Scientist: How does a nanobody grip a surface where greasy side chains lie among charged ones? That is the problem at this site on a polyketide cyclase from Haloferacales.

The target sequence is: MVRGNVTLETDPGRIKALPDVAEQILRVYWWLRKTVFTHEKSENPYLVVEMTKGEAQEFFGGRHFEPGWEMSYSFRGEILNLRRVEWAHVPEYPDLPWWQVHIRGYRHDDPPGLELTAHFEAEPAEHPKEHLDHLGIDVPRGNAVMQRILDEAGIAYTTSPDWPDEPPVVPDETSWASDAEEDTDTGADTDPGGAEGVDVEVE

The starting nanobody is: QLQLVESGGGLVQAGGSLRLSCTASGSSSVMGWFRQGPGKEREFVAVITSAGGVYYYVDSVKGRFTISRDNAKNTLYLQMNSLKSEDTAVYYCAADDLDDEGATIYWGKGTRVTVSS

Predicted starting complex, target first:
């Protein structure tokens, strides 16, 4: 049972400039927020890799993942939090072009490594309300992206018993960077009304 | 990743004393203890900073428990005096990791303390 009167409001990284007792009080405050007032670990499907936190940060960093925001560490035991912003068309949400794949990691002991789970969600800087409302959150898609990344790199992993038998189809990671660079301008911005993509590409 | 290993747990008579230790594999700015009694939720016990200038205890252990640390050994201690049956629990160490500026909290596997009447 969580004790005390806690509100989820601030970014603890913003207070690094305080040099003495005040800094220590703030570090204890944030430590307590993260230890006493976190949510139980999700029960999402996961996979296990034999990587350290540092190895995973370097590996996924090479695939354009970056550390998640301080506030997004929200589950008990979470030791890794990575995100990659994605431009995506989601038919159910045609007005939301910016999404992210968010990877969370936990310690795994036997064998030593990381238990990783991922989800696809609205990007918080571009779509803050939709992100906070969990609009369009997609665990199978996020996990499929993460799985494809590991498969294409030849990284061994094991999956939890509830891992889906038929994961969603996601783009190949080896084509991701070149597609992103190549898809710079089709003229769609100059003709939004007729920009069903077909007319712009011909013209 | 920061590894934490607790030790010092055991069976002790009410009124007795025990000293718990938690050794970290790296540097930490804030370390503390939690405990989980039989059939109960895990609860906060005590916390201390590396400088030692800020510390705090849950009311039920004040005056009986003393938290301390040895930064040269990356080791946290809990001196438990005047033990009561209510102190029976698995005791867990929790620490931040200076390598990521304290963003992540790591936990040990725990050490069992049993206080017999």
């Amino acid at each position: 049972m969580v004790r005390g009167n806690v509100t989820l409001e601030t970014d603890p990284g913003r207070i690094k400039a305080l040099p003495d007792v005040a800094e220590q009080i703030l570090r204890v405050y944030w430590w307590l927020r993260k230890t006493v007032f976190t949510h139980e670990k999700s029960e999402n499907p996961y996979l296990v890799v034999e990587m350290t936190k540092g190895e995973a940060q370097e590996f996924f960093g090479g695939r354009h993942f970056e550390p998640g925001w301080e506030m997004s560490y929200s589950f008990r035991g979470e030791i890794l939090n990575l995100r990659r912003v994605e431009w995506a068309h989601v038919p159910e949400y045609p007005d939301l072009p910016w999404w992210q794949v968010h990877i969370r990691g936990y310690r795994h002991d036997d064998p030593p490594g990381l238990e990783l789970t991922a989800h696809f969600e609205a990007e918080p800087a571009e779509h803050p309300k939709e992100h906070l409302d969990h609009l369009g959150i997609d665990v199978p898609r996020g996990n499929a992206v993460m799985q494809r990344i590991l498969d294409e790199a030849g990284i061994a992993y094991t999956t939890s018993p509830d891992w889906p038998d038929e994961p969603p189809v996601v783009p190949d990671e080896t084509s991701w960077a070149s597609d992103a660079e190549e898809d710079t301008d089709t003229g769609a911005d100059t003709d939004p009304g007729g920009a069903e993509g077909v007319d712009v590409e011909v013209e | 990743q920061l590894q934490l290993v607790e030790s010092g747990g055991g069976l002790v008579q009410a009124g007795g004393s025990l000293r718990l230790s938690c050794t970290a594999s790296g540097s930490s700015s804030v370390m503390g203890w939690f405990r989980q009694g039989p059939g109960k939720e895990r609860e906060f016990v005590a916390v201390i900073t590396s400088a030692g200038g800020v510390y705090y205890y849950v009311d039920s252990v004040k005056g009986r428990f003393t938290i301390s640390r040895d930064n040269a050994k990356n080791t946290l201690y809990l001196q438990m005096n005047s033990l009561k049956s209510e102190d029976t629990a698995v005791y867990y160490c929790a620490a931040d990791d200076l390598d990521d500026e304290g963003a992540t909290i790591y936990w040990g596997k725990g050490t069992r303390v049993t206080v017999s009447s």

Colleague: Every structure and outcome here is a computed picture of the interface, with no laboratory measurement behind it. At the start, binder V30, F34, F44 and I105 gather around target W31, while the long loop through binder positions 96 to 106 reaches target K34, K53 and I79. Each mutant is compared with the parent sequence, meaning the best design so far.

Scientist: Binder V30 rests against target R27, V28 and W31, with a backbone hydrogen bond to W31. Does V30->N reduce binding?

Colleague: Yes, it reduces predicted binding. The mutant has no reliable placement, so its contacts are unknown. A polar amide probably suits these largely nonpolar neighbours less well than valine.

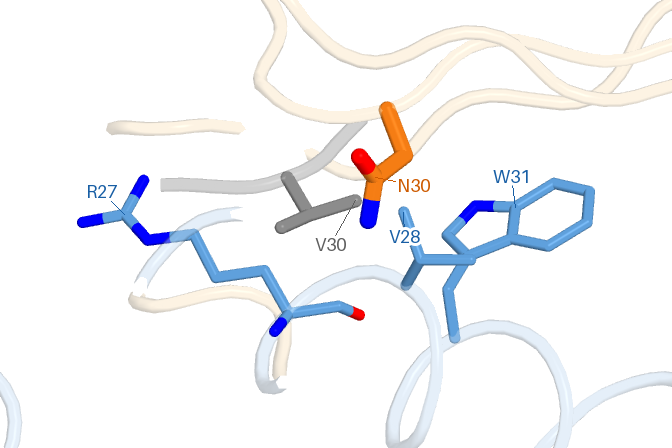
Binder V30->N is shown with the old side chain gray, the new one orange, and target R27, V28 and W31 blue. These views use one predicted model apiece and draw its polar contacts as dashes; a bond that most other predictions lack is treated as absent in the text.

Scientist: Binder T104 hydrogen-bonds to target K53 and touches I79. T104->L: good idea or bad idea?

Colleague: Neither, really. Predicted binding holds steady, and the parent sequence stays. The model cannot place this mutant with confidence, so contacts offer no explanation.

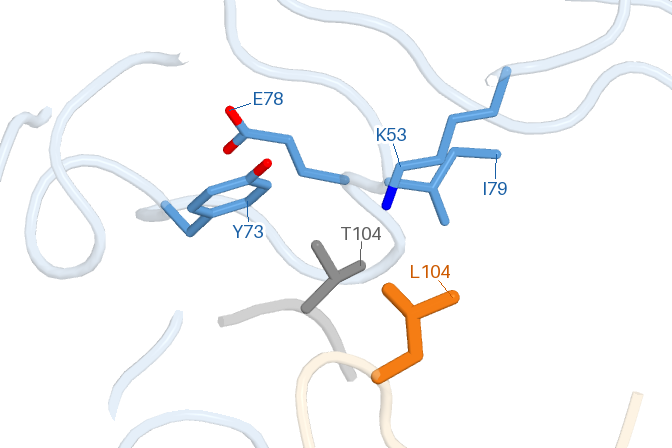
Binder T104->L is shown with target K53, Y73, E78 and I79.

Scientist: Binder E101 forms a salt bridge with target K16, and binder A103 has a backbone hydrogen bond to target K34. Is E101->P with A103->D a help, a hindrance, or neither?

Colleague: Neither, by prediction, so the pair is not kept. P101 only grazes target K53, Q57 and P67. D103 keeps the backbone bond and pairs with target R27, but sits near the like charge of E70. Gains and losses may cancel.

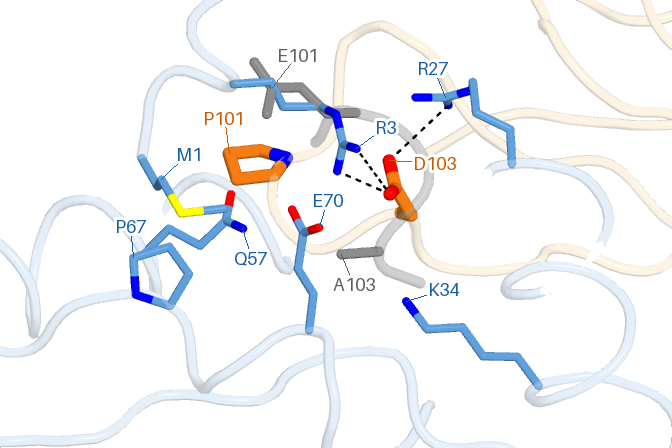
Binder E101->P and A103->D appear with target R27, K34, Q57, P67 and E70.

Scientist: Binder A103 still bonds to target K34, then, and T104 meets target K53 and I79. Does A103->H with T104->A reduce binding?

Colleague: No, it greatly increases predicted binding, and this becomes the parent sequence. H103 keeps the backbone bond and lies against target R27 and E70. A104 retains target I79 but loses the bond to K53. Histidine may fill unused space while alanine eases crowding, though the pair cannot tell us how to divide the credit.

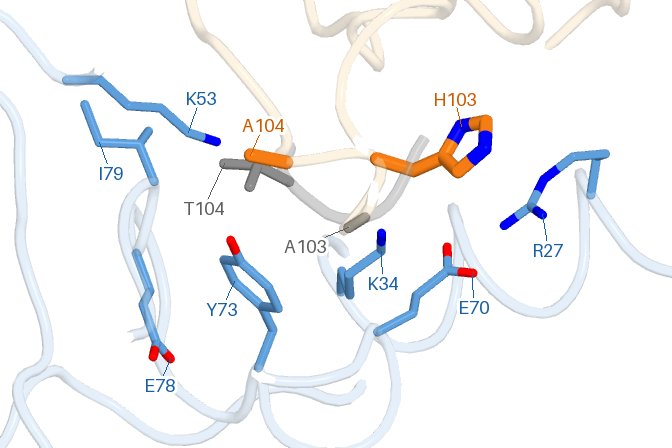
Binder A103->H and T104->A appear with target R27, K34, K53, E70 and I79.

Scientist: With binder H103 now against target R27 and E70, is H103->D a good idea or a bad one?

Colleague: A bad one; modelled binding drops. The binder shifts, and D103 keeps the bond to target K34 and forms a salt bridge with K53. However, binder D100 loses its own bridge to that lysine, and binder A104 and Y106 leave target I79. The new pairing seems to cost more than it brings.

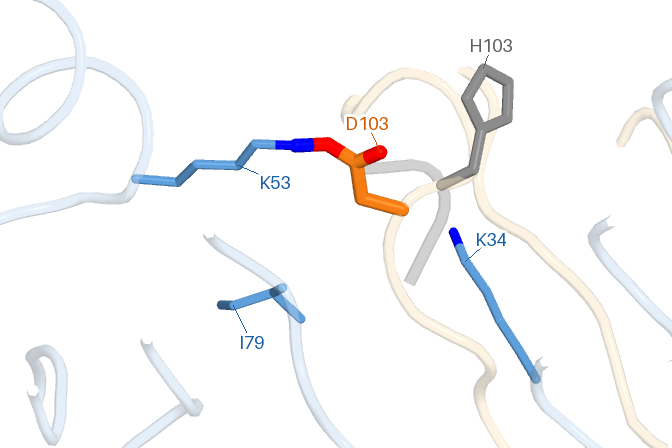
Binder H103->D is shown with target K34, K53 and I79, the old binder laid onto the new pose.

Scientist: Binder A51 only brushes target Q24. What is your verdict on A51->V?

Colleague: A help to predicted binding, and it joins the parent sequence. V51 contacts target G4 and Q24. As the pose shifts, binder H103 reaches target W30 and binder R42 pairs with target E40, though binder V30 loses its backbone bond. The larger nonpolar side chain probably seats this edge more snugly.

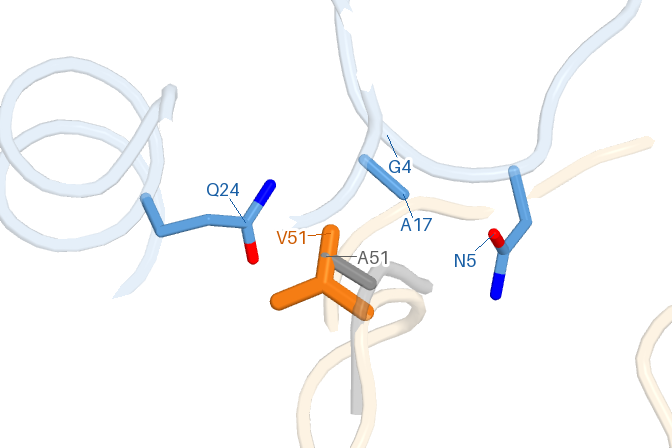
Binder A51->V is shown with target G4, N5, A17 and Q24.

Scientist: Binder G32 has slight contact with target W31, and binder D96 forms a salt bridge with target R27. Does G32->F with D96->Y reduce binding?

Colleague: Yes, predicted binding falls sharply, and no trustworthy pose emerges. Phenylalanine may crowd the target tryptophan, and tyrosine lacks the charge for the bridge. Either mutation could be responsible.

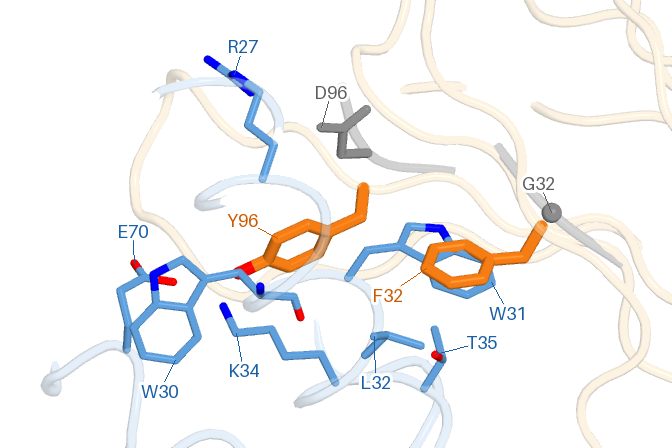
Binder G32->F and D96->Y are laid onto the earlier pose beside target R27, W30, W31 and K34.

Scientist: Binder H103 touches target W30 and E70, with backbone hydrogen bonds to K34 and E70. H103->Y: good idea or bad?

Colleague: Bad; computed affinity drops. The binder moves, and of those contacts Y103 keeps only the bond to target K34. An aromatic ring is apparently not enough, and tyrosine may be too long for the space.

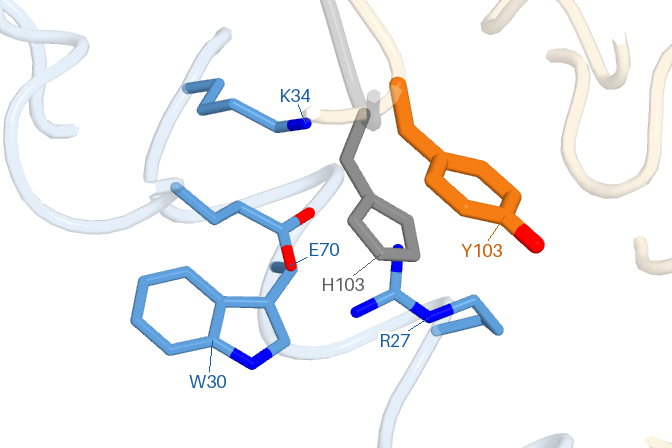
Binder H103->Y is shown with target R27, W30, K34 and E70.

Scientist: Beside that histidine and its contacts with target W30 and E70, binder A104 touches target I79. Would H103->D with A104->D help, hinder, or do neither?

Colleague: It is predicted to hinder severely. The placement is uncertain, but adjacent carboxylates could repel each other and target E70, and isoleucine offers a charge no partner.

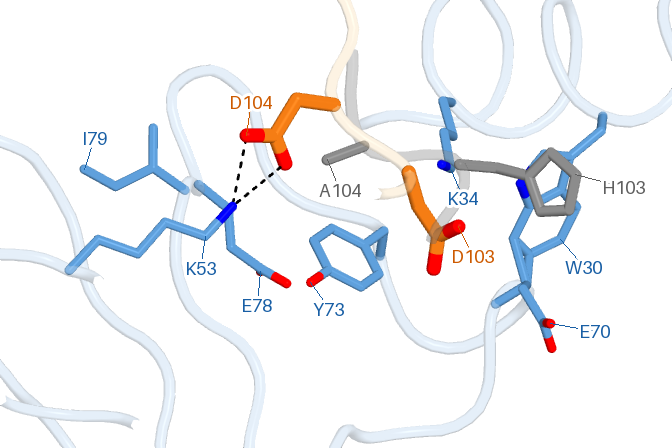
Binder H103->D and A104->D appear with target W30, K34, K53, E70 and I79.

Scientist: H103->G removes the binder side chain that meets target W30 and E70. Does that reduce binding?

Colleague: Yes, by a large margin in the prediction. G103 retains only the backbone bond to target K34, the pose shifts, and binder D96 loses its bridge to target R27. Glycine probably leaves a gap and loosens the loop.

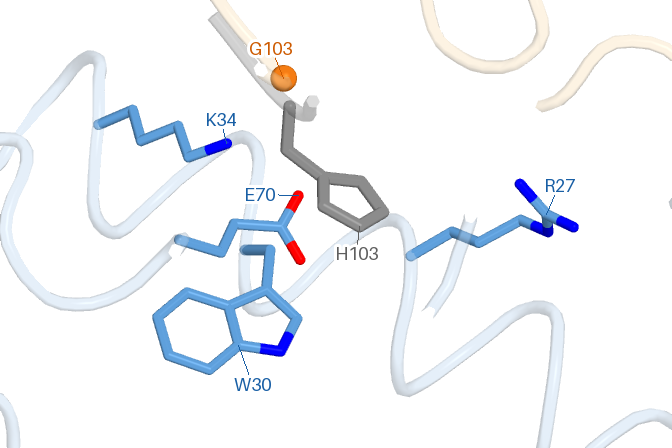
Binder H103->G is shown with target R27, W30, K34 and E70.

Scientist: Binder L98 leans on target R27, and H103 on target W30 and E70. Is L98->A with H103->D a good idea or a bad one?

Colleague: A very bad one; expected binding plunges, with no dependable pose to inspect. Both mutations shorten side chains that touch the target, which may explain it. H103->D alone already fares worse in an earlier parent sequence, so the leucine's share is unclear.

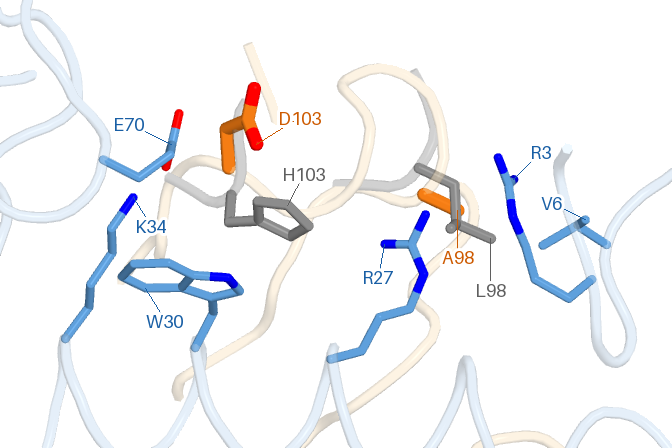
Binder L98->A and H103->D are laid onto the earlier pose beside target R27, W30, K34 and E70.

Scientist: Binder G102 scarcely reaches target E70. Your verdict on G102->D: help, hindrance, or neither?

Colleague: A help to predicted binding, and it enters the parent sequence. D102 forms a salt bridge with target K53, a backbone bond to K34, and a hydrogen bond to Y73, against which it also rests. Elsewhere, binder D97 and D100 gain backbone bonds to target R27, and binder S50 to target Q24. The carboxylate appears well placed between lysine and tyrosine, and may steady the whole loop.

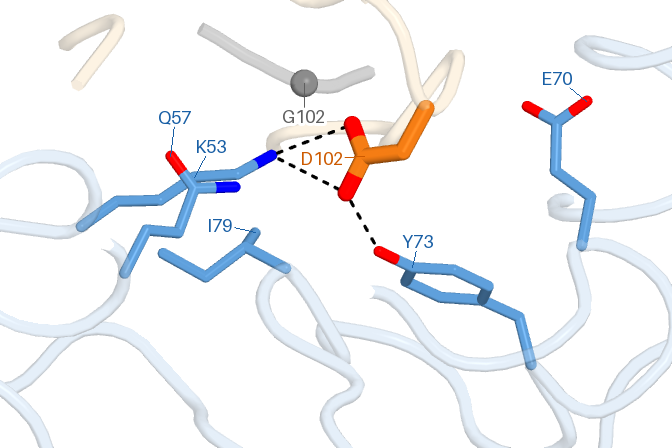
Binder G102->D is shown with target K53, Q57, E70, Y73 and I79.

Scientist: In this parent sequence, binder V30 contacts target R27, V28 and W31, and again has its backbone bond to W31. Does V30->A reduce binding?

Colleague: Yes, it greatly reduces modelled binding. A30 touches only target W31, and the shifted binder loses the bonds from S50 to target Q24 and from D96 to target R27. Together with the asparagine result, this suggests the position needs both bulk and nonpolar character.

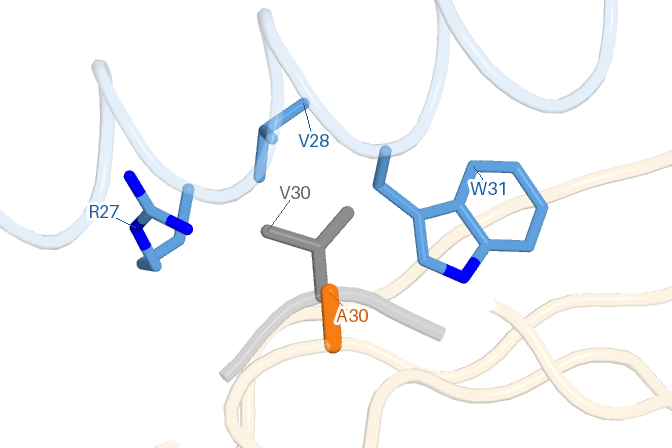
Binder V30->A is shown with target R27, V28 and W31.

Scientist: Binder A104 sits against target I79. A104->I: good idea or bad idea?

Colleague: Bad; predicted affinity falls steeply. With no convincing pose, I can only infer that isoleucine is too bulky. The earlier tie between threonine and leucine is compatible with that if neither fits as comfortably as alanine.

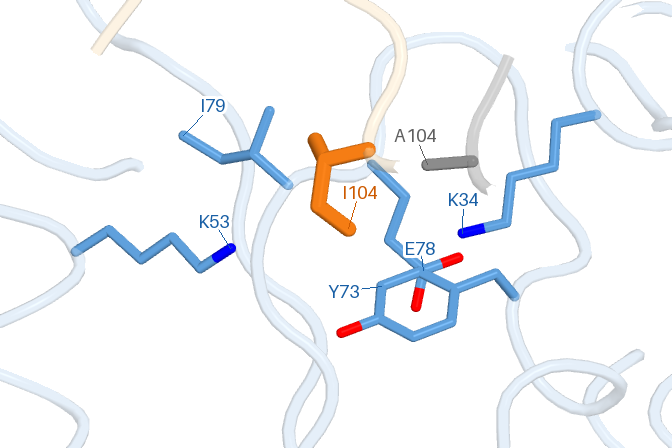
Binder A104->I is shown with target K34, K53, Y73, E78 and I79.

Scientist: Binder D102 pairs with target K53 and bonds to K34 and Y73. How do you judge D102->S: help, hindrance, or neither?

Colleague: A major hindrance, by prediction. S102 keeps the contacts with target K34 and Y73, but the salt bridge to K53 becomes an ordinary hydrogen bond. The pose shifts, and binder S50 loses its bonds to target Q24. Since serine reaches the same partners, the charge is probably what matters.

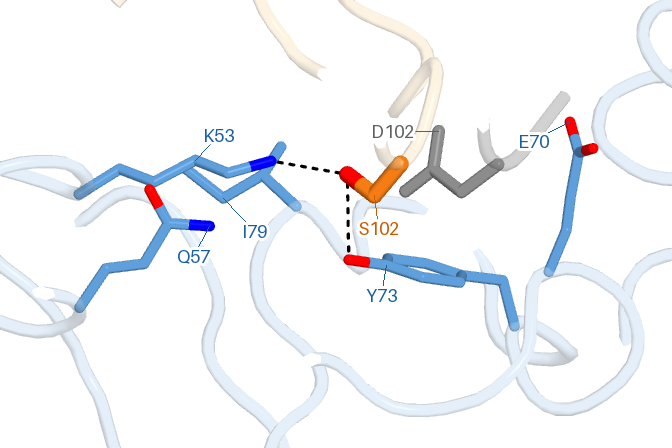
Binder D102->S is shown with target K53, Q57, E70, Y73 and I79.

Scientist: Binder V51 now nestles against target P19 and Q24, with a backbone bond to Q24. Does V51->D reduce binding?

Colleague: Yes, it reduces computed binding. D51 hydrogen-bonds to target Q24 but leaves P19, while binder S50 and D96 lose their bonds to target Q24 and R27, respectively. The proline ring likely favors a nonpolar neighbour large enough to reach it.

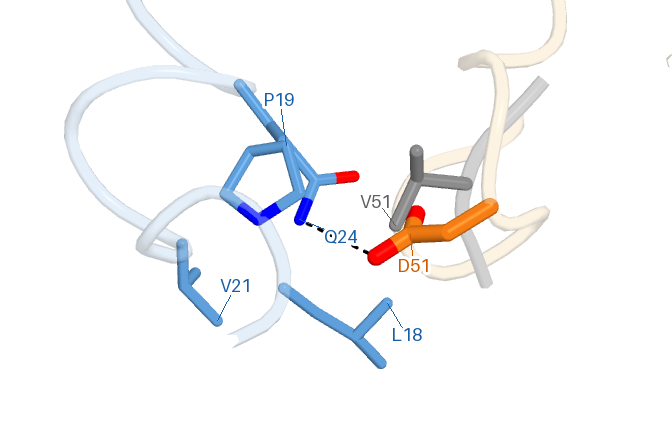
Binder V51->D is shown with target L18, P19, V21 and Q24.

Scientist: Which design ranks highest overall?

Colleague: The one carrying A51->V, G102->D, A103->H and T104->A. Its predicted binding is far better than the starting nanobody's, and its interface is modelled with confidence.

Its sequence is: QLQLVESGGGLVQAGGSLRLSCTASGSSSVMGWFRQGPGKEREFVAVITSVGGVYYYVDSVKGRFTISRDNAKNTLYLQMNSLKSEDTAVYYCAADDLDDEDHAIYWGKGTRVTVSS

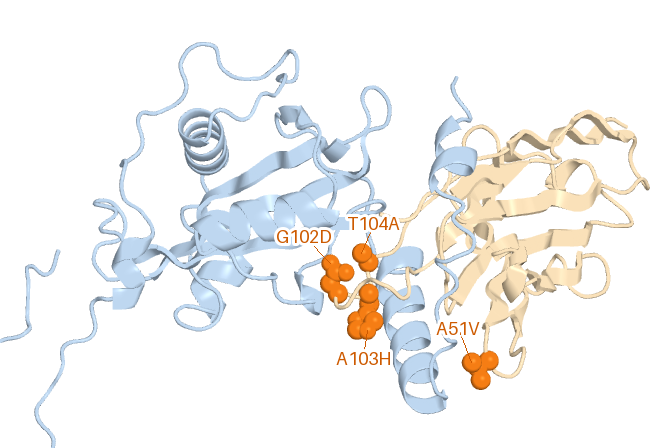
The whole final complex shows the target in pale blue and the binder in pale orange, with side chains that differ from the start as orange spheres.

Scientist: So what does this target want from a binder?

Colleague: The predictions favor a nonpolar cradle around target W31, made by binder V30, F34, F44, V47 and I105. Of these, only position 30 is varied, and valine beats both a smaller and a polar replacement. They also favor valine at binder 51, against target P19 and Q24.

In the binder's long loop, neighbouring positions have very different needs. The predictions favor aspartate at 102 for target K53 and Y73, histidine at 103 against target R27, W30 and E70, and a small alanine at 104 beside target I79. Binder D96 and L98 hold target R27 and, like binder G32, seem worth keeping, although each is changed only as part of a pair.

The models argue against shrinking binder position 30, replacing the histidine with glycine, tyrosine or aspartate, adding bulk to the alanine at 104, and dropping the charge at 102. An added negative charge appears to pay where it meets a positive partner without displacing other contacts, as at 102, and to cost where it replaces close packing, as at 51 and 103.